Minibinder design against a TfoX-like protein

The target was a TfoX-like protein from Edaphobacter, possibly a single domain of it. Its site combined strand residues, including a hydrophobic patch, with neighbouring loops, and was rich in lysine and arginine.

Target sequence: MSDPELVATISRLLSSLDGMSEKKSGTHASFLAGGKVFAFTRGGGSKGVALKLPRERIEYLTQRDDVAMLTMGKRTMKEWILLEPREPAEYRKDLPLFREAMAYAFADAGISKKKKR

Starting binder, 75 residues: SREEQVDRVMEDMINALFAEEADRVYHLLGDPDAFIVAAHRRLGTPDAAIQEELRMSKARVERLYQRYLRVERNN

Structure prediction before any mutation:
């Protein structure tokens, strides 16, 4: 279960991003671009924020002490990182990574547009 | 591969549902086949499409889904 403060803070952080939409359910939030989730909040004892990024970016980013591969149960997700728990306001320092994840999601969604032209 | 199929339906669940829900379903099931069937049923995939994609009989799809339902009831 996500911390309501975390959800509110991340929602506020991303509110100015053009083309971003979000879905919320109590203490959960997911953030979408082009109909694809690029970020979501984690809850309970594993609070943090997950981002979807290309594998090569993940290889560099997981060298940071505060970044890990996302796990779902025991499954390591190949294109997801977890920004480890921190004070909610401190996620602002990684706004560029949120932008990268959003761009990655748009590019993935935009493959269909390119084929139509 | 079956691992790619798991990754795909996990992504589909994250997009269509909440990640916490996808995490719960995966956690409850240790069997990739059962997870994929449960995920597809939760996503509304037509039964015939599940059978074709997984190369499974109707009977096997139903048995796997019933296994998921038993696990869900007990948790």
């Amino acid at each position: 279960m996500s911390d309501p403060e975390l959800v509110a803070t991340i929602s506020r952080l991303l509110s100015s991003l053009d083309g971003m939409s979000e879905k919320k359910s109590g203490t959960h939030a997911s953030f979408l671009a082009g109909g694809k989730v690029f970020a979501f909040t984690r809850g309970g004892g594993s609070k943090g924020v997950a981002l979807k990024l290309p594998r090569e970016r993940i290889e560099y980013l997981t060298q940071r002490d505060d970044v890990a591969m996302l796990t779902m149960g025991k499954r390591t997700m190949k294109e997801w990182i977890l920004l480890e728990p921190r004070e909610p306001a401190e996620y602002r320092k990684d706004l560029p990574l949120f932008r990268e994840a959003m761009a990655y999601a748009f590019a993935d969604a935009g493959i269909s547009k390119k084929k139509k032209r | 591969s079956r691992e790619e199929q798991v990754d795909r339906v996990m992504e589909d669940m994250i997009n269509a549902l909440f990640a916490e829900e996808a995490d719960r379903v995966y956690h409850l099931l240790g069997d990739p086949d059962a997870f994929i069937v449960a995920a597809h049923r939760r996503l509304g995939t037509p039964d015939a499409a599940i059978q074709e994609e997984l190369r499974m009989s109707k009977a096997r799809v139903e048995r796997l889904y019933q296994r998921y339902l038993r696990v869900e009831r007990n948790n």

All structures and outcomes here come from computation, and no affinity was measured.

In the starting model, binder M10 and I14 on helix 1 and A19 on helix 2 covered target V37, F40, M72, M77 and W80. Around them, binder E3, D7, E11, E20 and D23 formed salt bridges with target R42, K52, R75 and K78. Each mutant was made from, and compared with, the baseline, meaning the best design up to that point.

Mutant 1. With V6L and D23N, the design was predicted to be a far weaker binder than the baseline. V6 on helix 1 had rested against target R75, while D23 on helix 2 had paired with target R42, touched M72 and hydrogen-bonded to the G73 backbone. The mutant could not be placed reliably. Asparagine cannot keep the salt bridge, though the bulkier leucine may also have mattered.

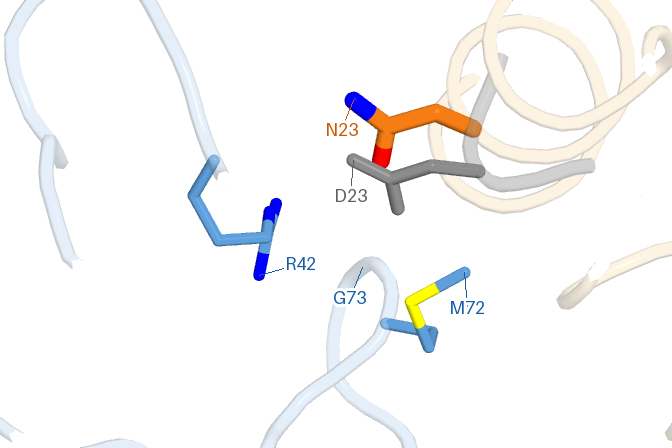
D23N overlaid on the baseline pose near target R42, M72 and G73, with the old side chain gray, the new one orange and target residues blue. Throughout, dashed lines are the polar contacts of just the one model drawn; the description keeps to bonds found in a majority of the models.

Mutant 2. For E11R with Y26F, predicted binding deteriorated sharply. E11 on helix 1 had formed a salt bridge with target K52 and a hydrogen bond with W80, and Y26 on helix 2 had lain against target R75. No dependable pose emerged. Arginine facing lysine suggests repulsion, but the loss of the tyrosine hydroxyl was not tested separately.

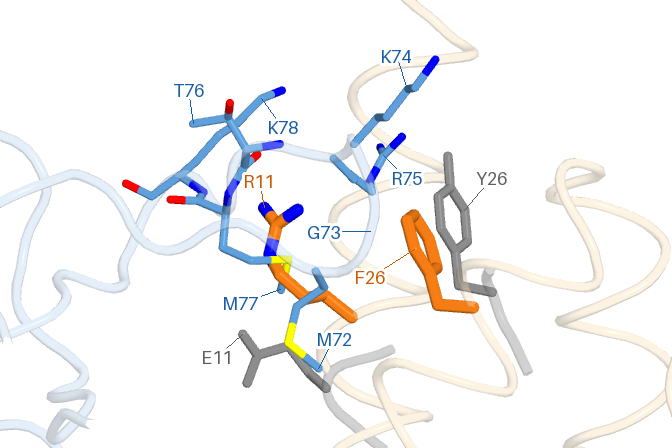
E11R and Y26F overlaid on the baseline pose, with target residues M72 to K78.

Mutant 3. Per the model, binding after A19V and Y26K moved far downward. A19 on helix 2 had sat against target F40, and Y26 against target R75. The mutant's placement was uncertain. Valine may have crowded F40, and lysine may have been unwelcome beside an arginine.

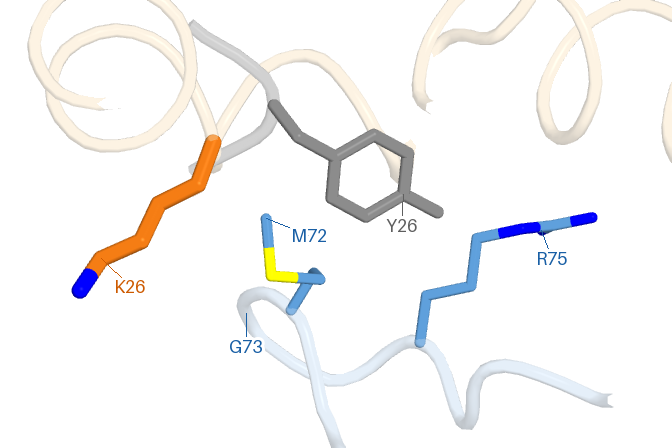
Y26K overlaid on the baseline pose near target M72, G73 and R75.

Mutant 4. The predicted effect of N15D with E20T was much weaker binding. N15 on helix 1 had hydrogen-bonded to the backbone of target V37, and E20 on helix 2 had reached target H28, R42 and the G43 backbone. The model found no convincing complex. Aspartate lacks asparagine's hydrogen-bond donor and threonine lacks glutamate's charge and reach, so either could have been responsible.

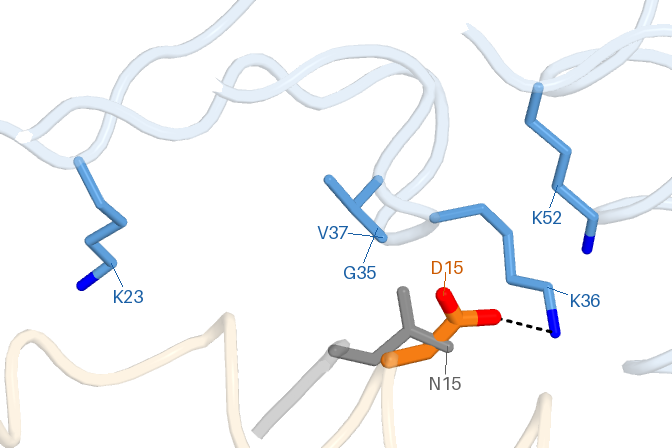
N15D with target K23, K36, V37 and K52.

Mutant 5. The combination of M10L and R42K gave a weaker predicted binder. Binder position 10 kept target M77 but exchanged M72 for R75. Binder Y26 picked up M72, while D23 lost its hydrogen bond to the target G73 backbone. Binder position 42, on helix 3, had no lasting target contact as either residue. The shift along the target loop may have been costly, but could not be assigned to one replacement.

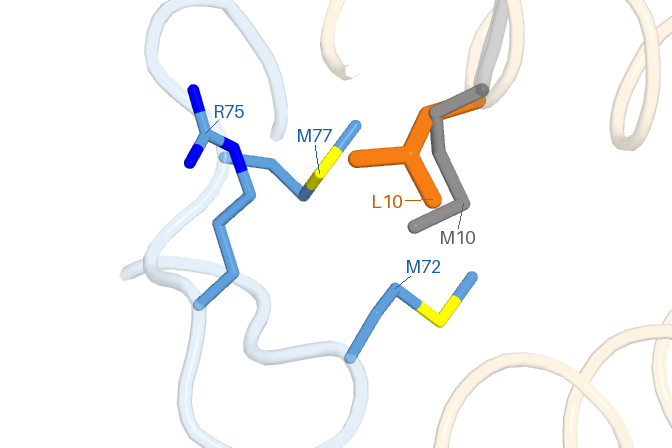
M10L with target M72, R75 and M77.

Mutant 6. With D7E, modelled binding deteriorated. D7 on helix 1 had bridged target R75 and K78, whereas glutamate engaged only K78. Binder E11, I14 and F18 also lost packing against target W80, F40 and K24, respectively. Since the charge was unchanged, the extra length probably suited the spacing less well.

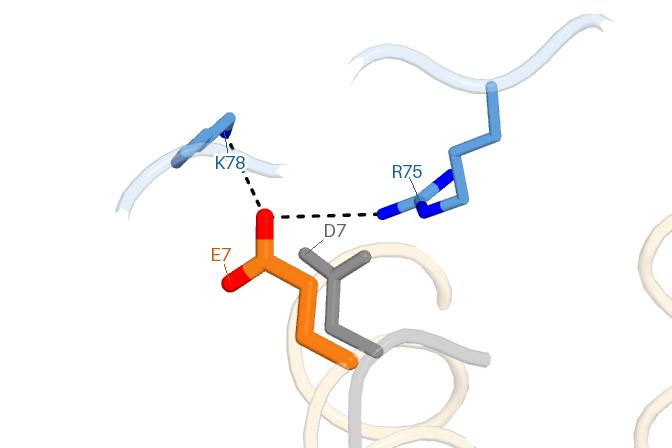
D7E with target R75 and K78.

Mutant 7. Per the model, binding after A16S moved upward, and this became the baseline. The alanine, at the end of helix 1, had only grazed target K23, and serine made no persistent contact. Binder L17 now leaned on K23, and Y26 spread onto target G73 and K74. Meanwhile E3 lost its salt bridge and hydrogen bond to target R75, and D7 its salt bridge to K78. The benefit was presumably indirect, perhaps a resettling of the turn between the helices.

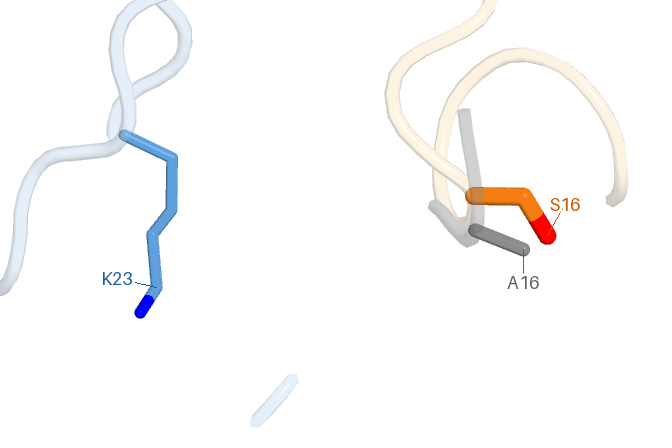
A16S with target K23.

Mutant 8. The expected effect of D31G was far weaker binding. D31 lay in a binder loop without regular target contact, yet the mutant had no trustworthy pose. The contacts did not explain this, although glycine may have loosened the binder's own fold.

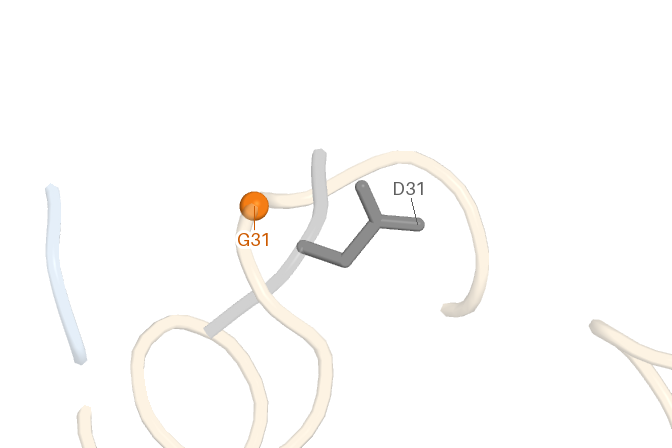
D31G overlaid on the baseline pose, with no target residue close enough to draw.

Mutant 9. With M10L and F18R, the design was a stronger predicted binder, and both replacements were carried forward. Leucine kept target M72 and M77 and added R75, and binder E3 regained its salt bridge with R75. Position 18 on helix 2 had no sustained target contact in either the baseline or the mutant. Leucine's fuller coverage of the loop may have helped, but M10L had also appeared in the less favorable mutant 5, and neither replacement was tested alone.

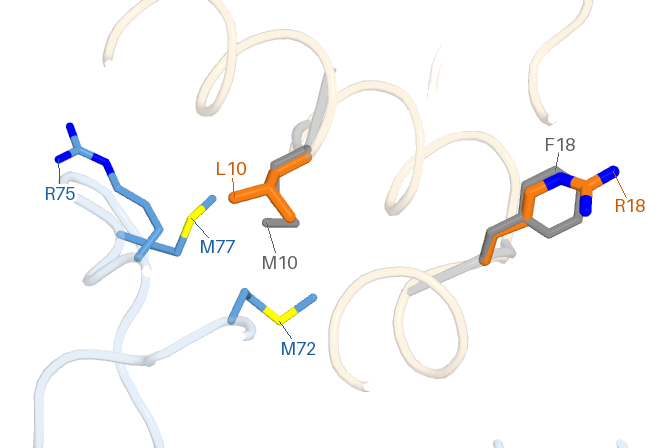
M10L and F18R, with target M72, R75 and M77.

Mutant 10. For Y26K alone, predicted binding deteriorated greatly. The tyrosine had lain along target G73, K74 and R75, and with lysine no reliable arrangement was found. Trading a broad ring for a positive charge probably suited this basic loop poorly, which could also account for mutant 3.

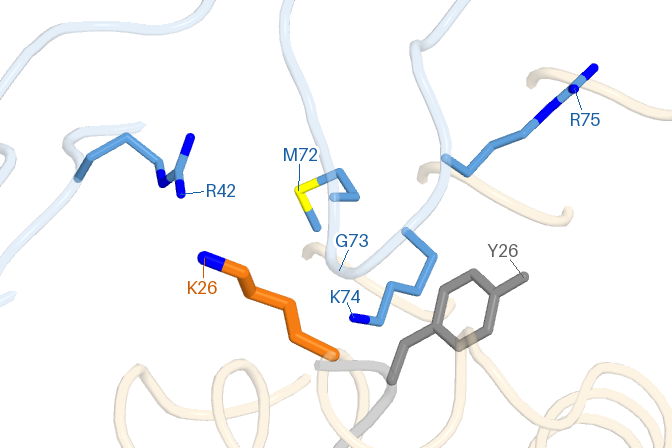
Y26K overlaid on the baseline pose near target G73, K74 and R75.

Mutant 11. Per the model, binding after L10F and L17W moved downward. Phenylalanine touched target M72, R75 and M77, as leucine had. Tryptophan, in the loop after helix 1, extended from target K23 to K24, H28, A29 and S30. Binder E3 exchanged packing against R75 for a backbone hydrogen bond. The wider contact did not explain the decline, though either ring may have fitted awkwardly.

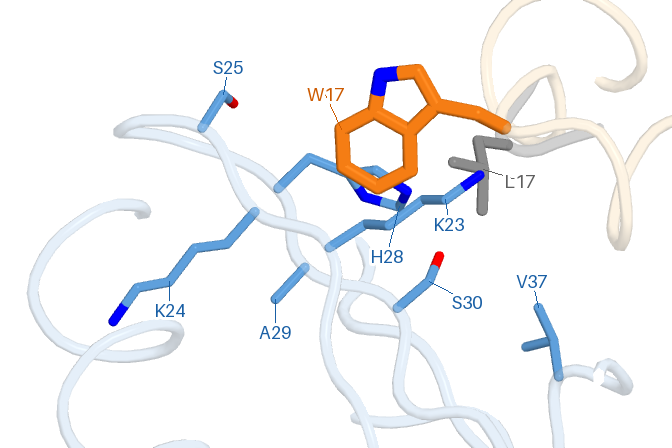
L17W with target K23, K24, H28, A29 and S30.

Mutant 12. The computed effect of E11F with Y26Q was much weaker binding. The model could not settle on a pose. Phenylalanine could supply neither E11's salt bridge to target K52 nor its hydrogen bond to W80, and glutamine offered no ring to lay along target G73 to R75. Either loss might have sufficed.

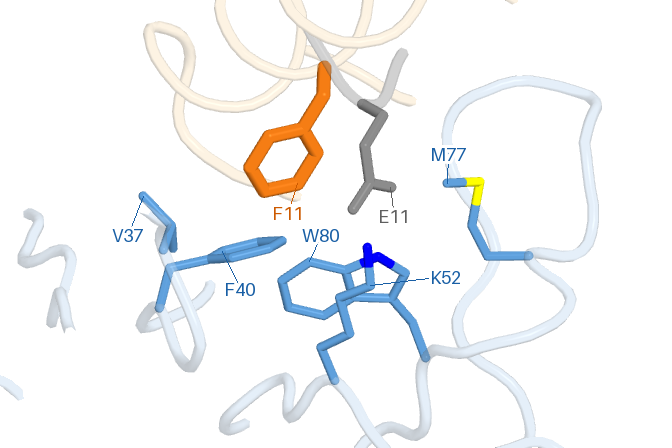
E11F overlaid on the baseline pose near target V37, F40, K52 and W80.

Mutant 13. E3D with E11W gave a far weaker predicted binder. E3 on helix 1 had formed a salt bridge with target R75, and E11 with target K52. No credible complex resulted. Aspartate may have fallen short of R75, while tryptophan put uncharged bulk where an acid had served.

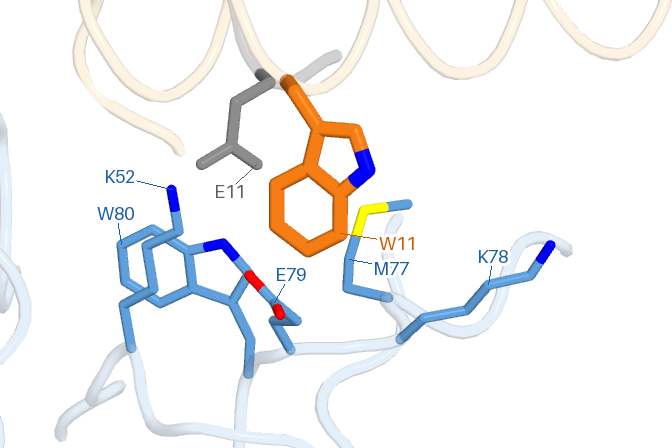
E11W with target K52, M77 and W80.

Mutant 14. For L10D with L17F, modelled binding deteriorated steeply. L10 had nestled among target M72, R75 and M77, and L17 against target K23. The mutant's position was unresolved. Burying a carboxylate between methionines was a plausible cause, although the phenylalanine may have contributed.

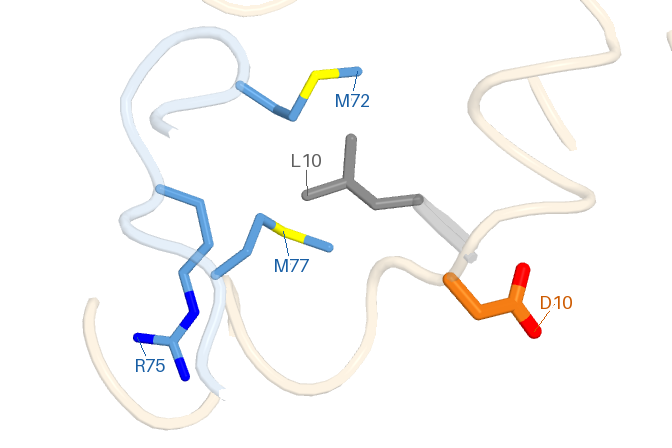
L10D overlaid on the baseline pose near target M72, R75 and M77.

Mutant 15. Per the model, binding after L10W and E11V moved far downward, leaving no dependable pose. Tryptophan may have been too large for the space at target M72 and M77. Valine, like the earlier replacements of E11, removed the acid that had engaged target K52 and W80.

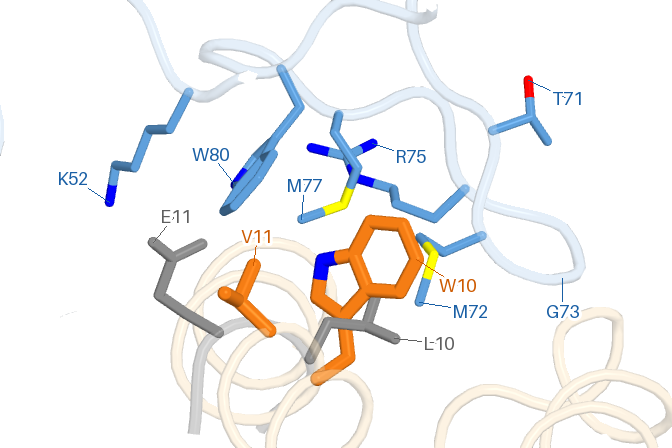
L10W and E11V overlaid on the baseline pose near target K52, M72, M77 and W80.

Mutant 16. The predicted effect of E20L was far weaker binding. In this baseline E20 had touched and hydrogen-bonded to target H28, and the leucine mutant could not be positioned with confidence. Leucine's side chain cannot hydrogen-bond, which suggests, in keeping with mutant 4, that a long polar group mattered here.

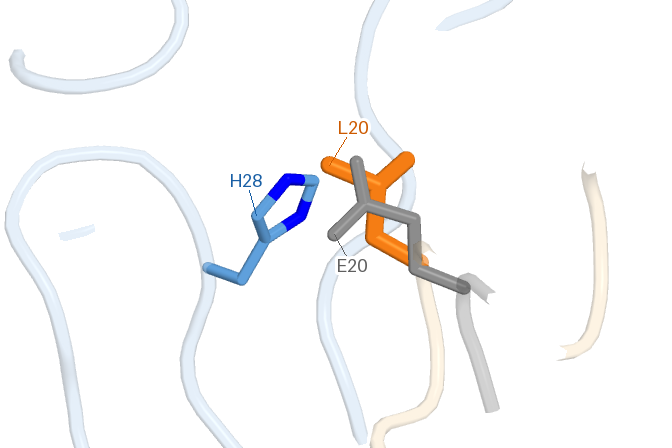
E20L overlaid on the baseline pose near target H28.

Mutant 17. L10V was predicted to be a much weaker binder. Leucine had spanned target M72, R75 and M77, but valine gave no convincing pose. Shorter and less suited to a helix, it probably left that space underfilled, so hydrophobicity alone seemed insufficient.

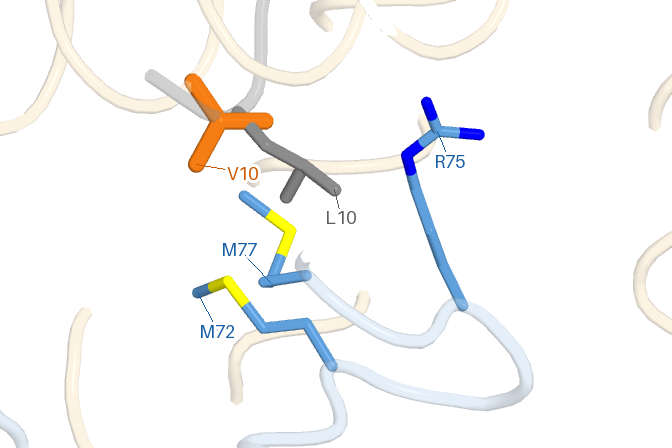
L10V with target M72, R75 and M77.

Mutant 18. For I14V with G30R, predicted binding deteriorated severely. I14 had filled the patch formed by target V37, F40, M72 and W80, and G30, in a binder loop, had just brushed target K74. The mutant's placement was unreliable. Valine may have left a cavity, or arginine may have strained the loop or repelled K74.

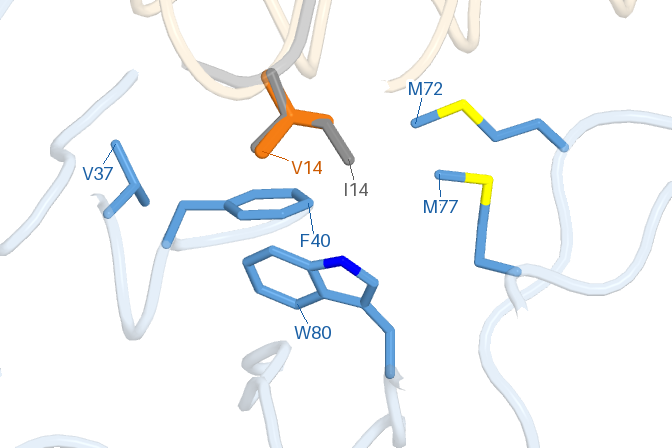
I14V with target V37, F40, M72, M77 and W80.

The best design overall was mutant 9, carrying M10L, A16S and F18R. Its interface was modelled with confidence, and it was predicted to bind far better than the starting design.

Final binder: SREEQVDRVLEDMINSLRAEEADRVYHLLGDPDAFIVAAHRRLGTPDAAIQEELRMSKARVERLYQRYLRVERNN

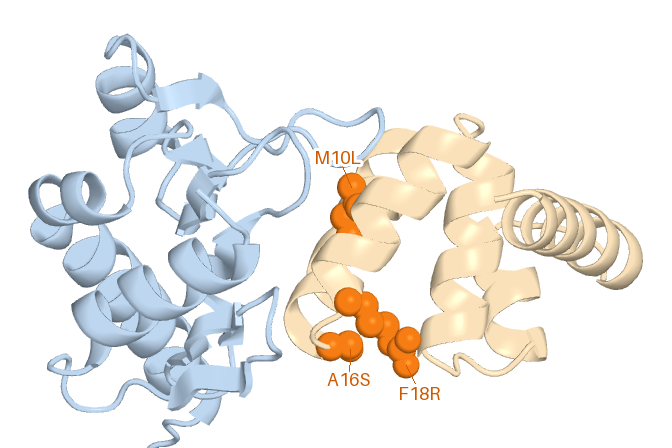
The whole final complex, with the target pale blue, the binder pale orange and side chains that differ from the start as orange spheres.

For this target, the predictions favored a closely fitted hydrophobic centre: leucine at binder position 10 against target M72, R75 and M77, I14 on the V37, F40, M72 and W80 patch, and small A19 against F40. Around it they favored acids, with binder E3 and D7 at target R75, E11 at K52 and W80, E20 at H28, and D23 at R42. Binder N15 bonded to the target V37 backbone, and the Y26 ring covered the G73 to R75 loop. Away from direct contact, serine was preferred to alanine at binder position 16, and aspartate to glycine at 31.

The predictions argued against lengthening D7, shrinking position 10 to valine, making E20 hydrophobic and putting lysine at 26. Every mutant that replaced E11, put an aromatic or acid at 10, or enlarged L17 also fared worse. That evidence, like the evidence for E3, I14, N15, A19 and D23, came only from paired replacements and was less certain.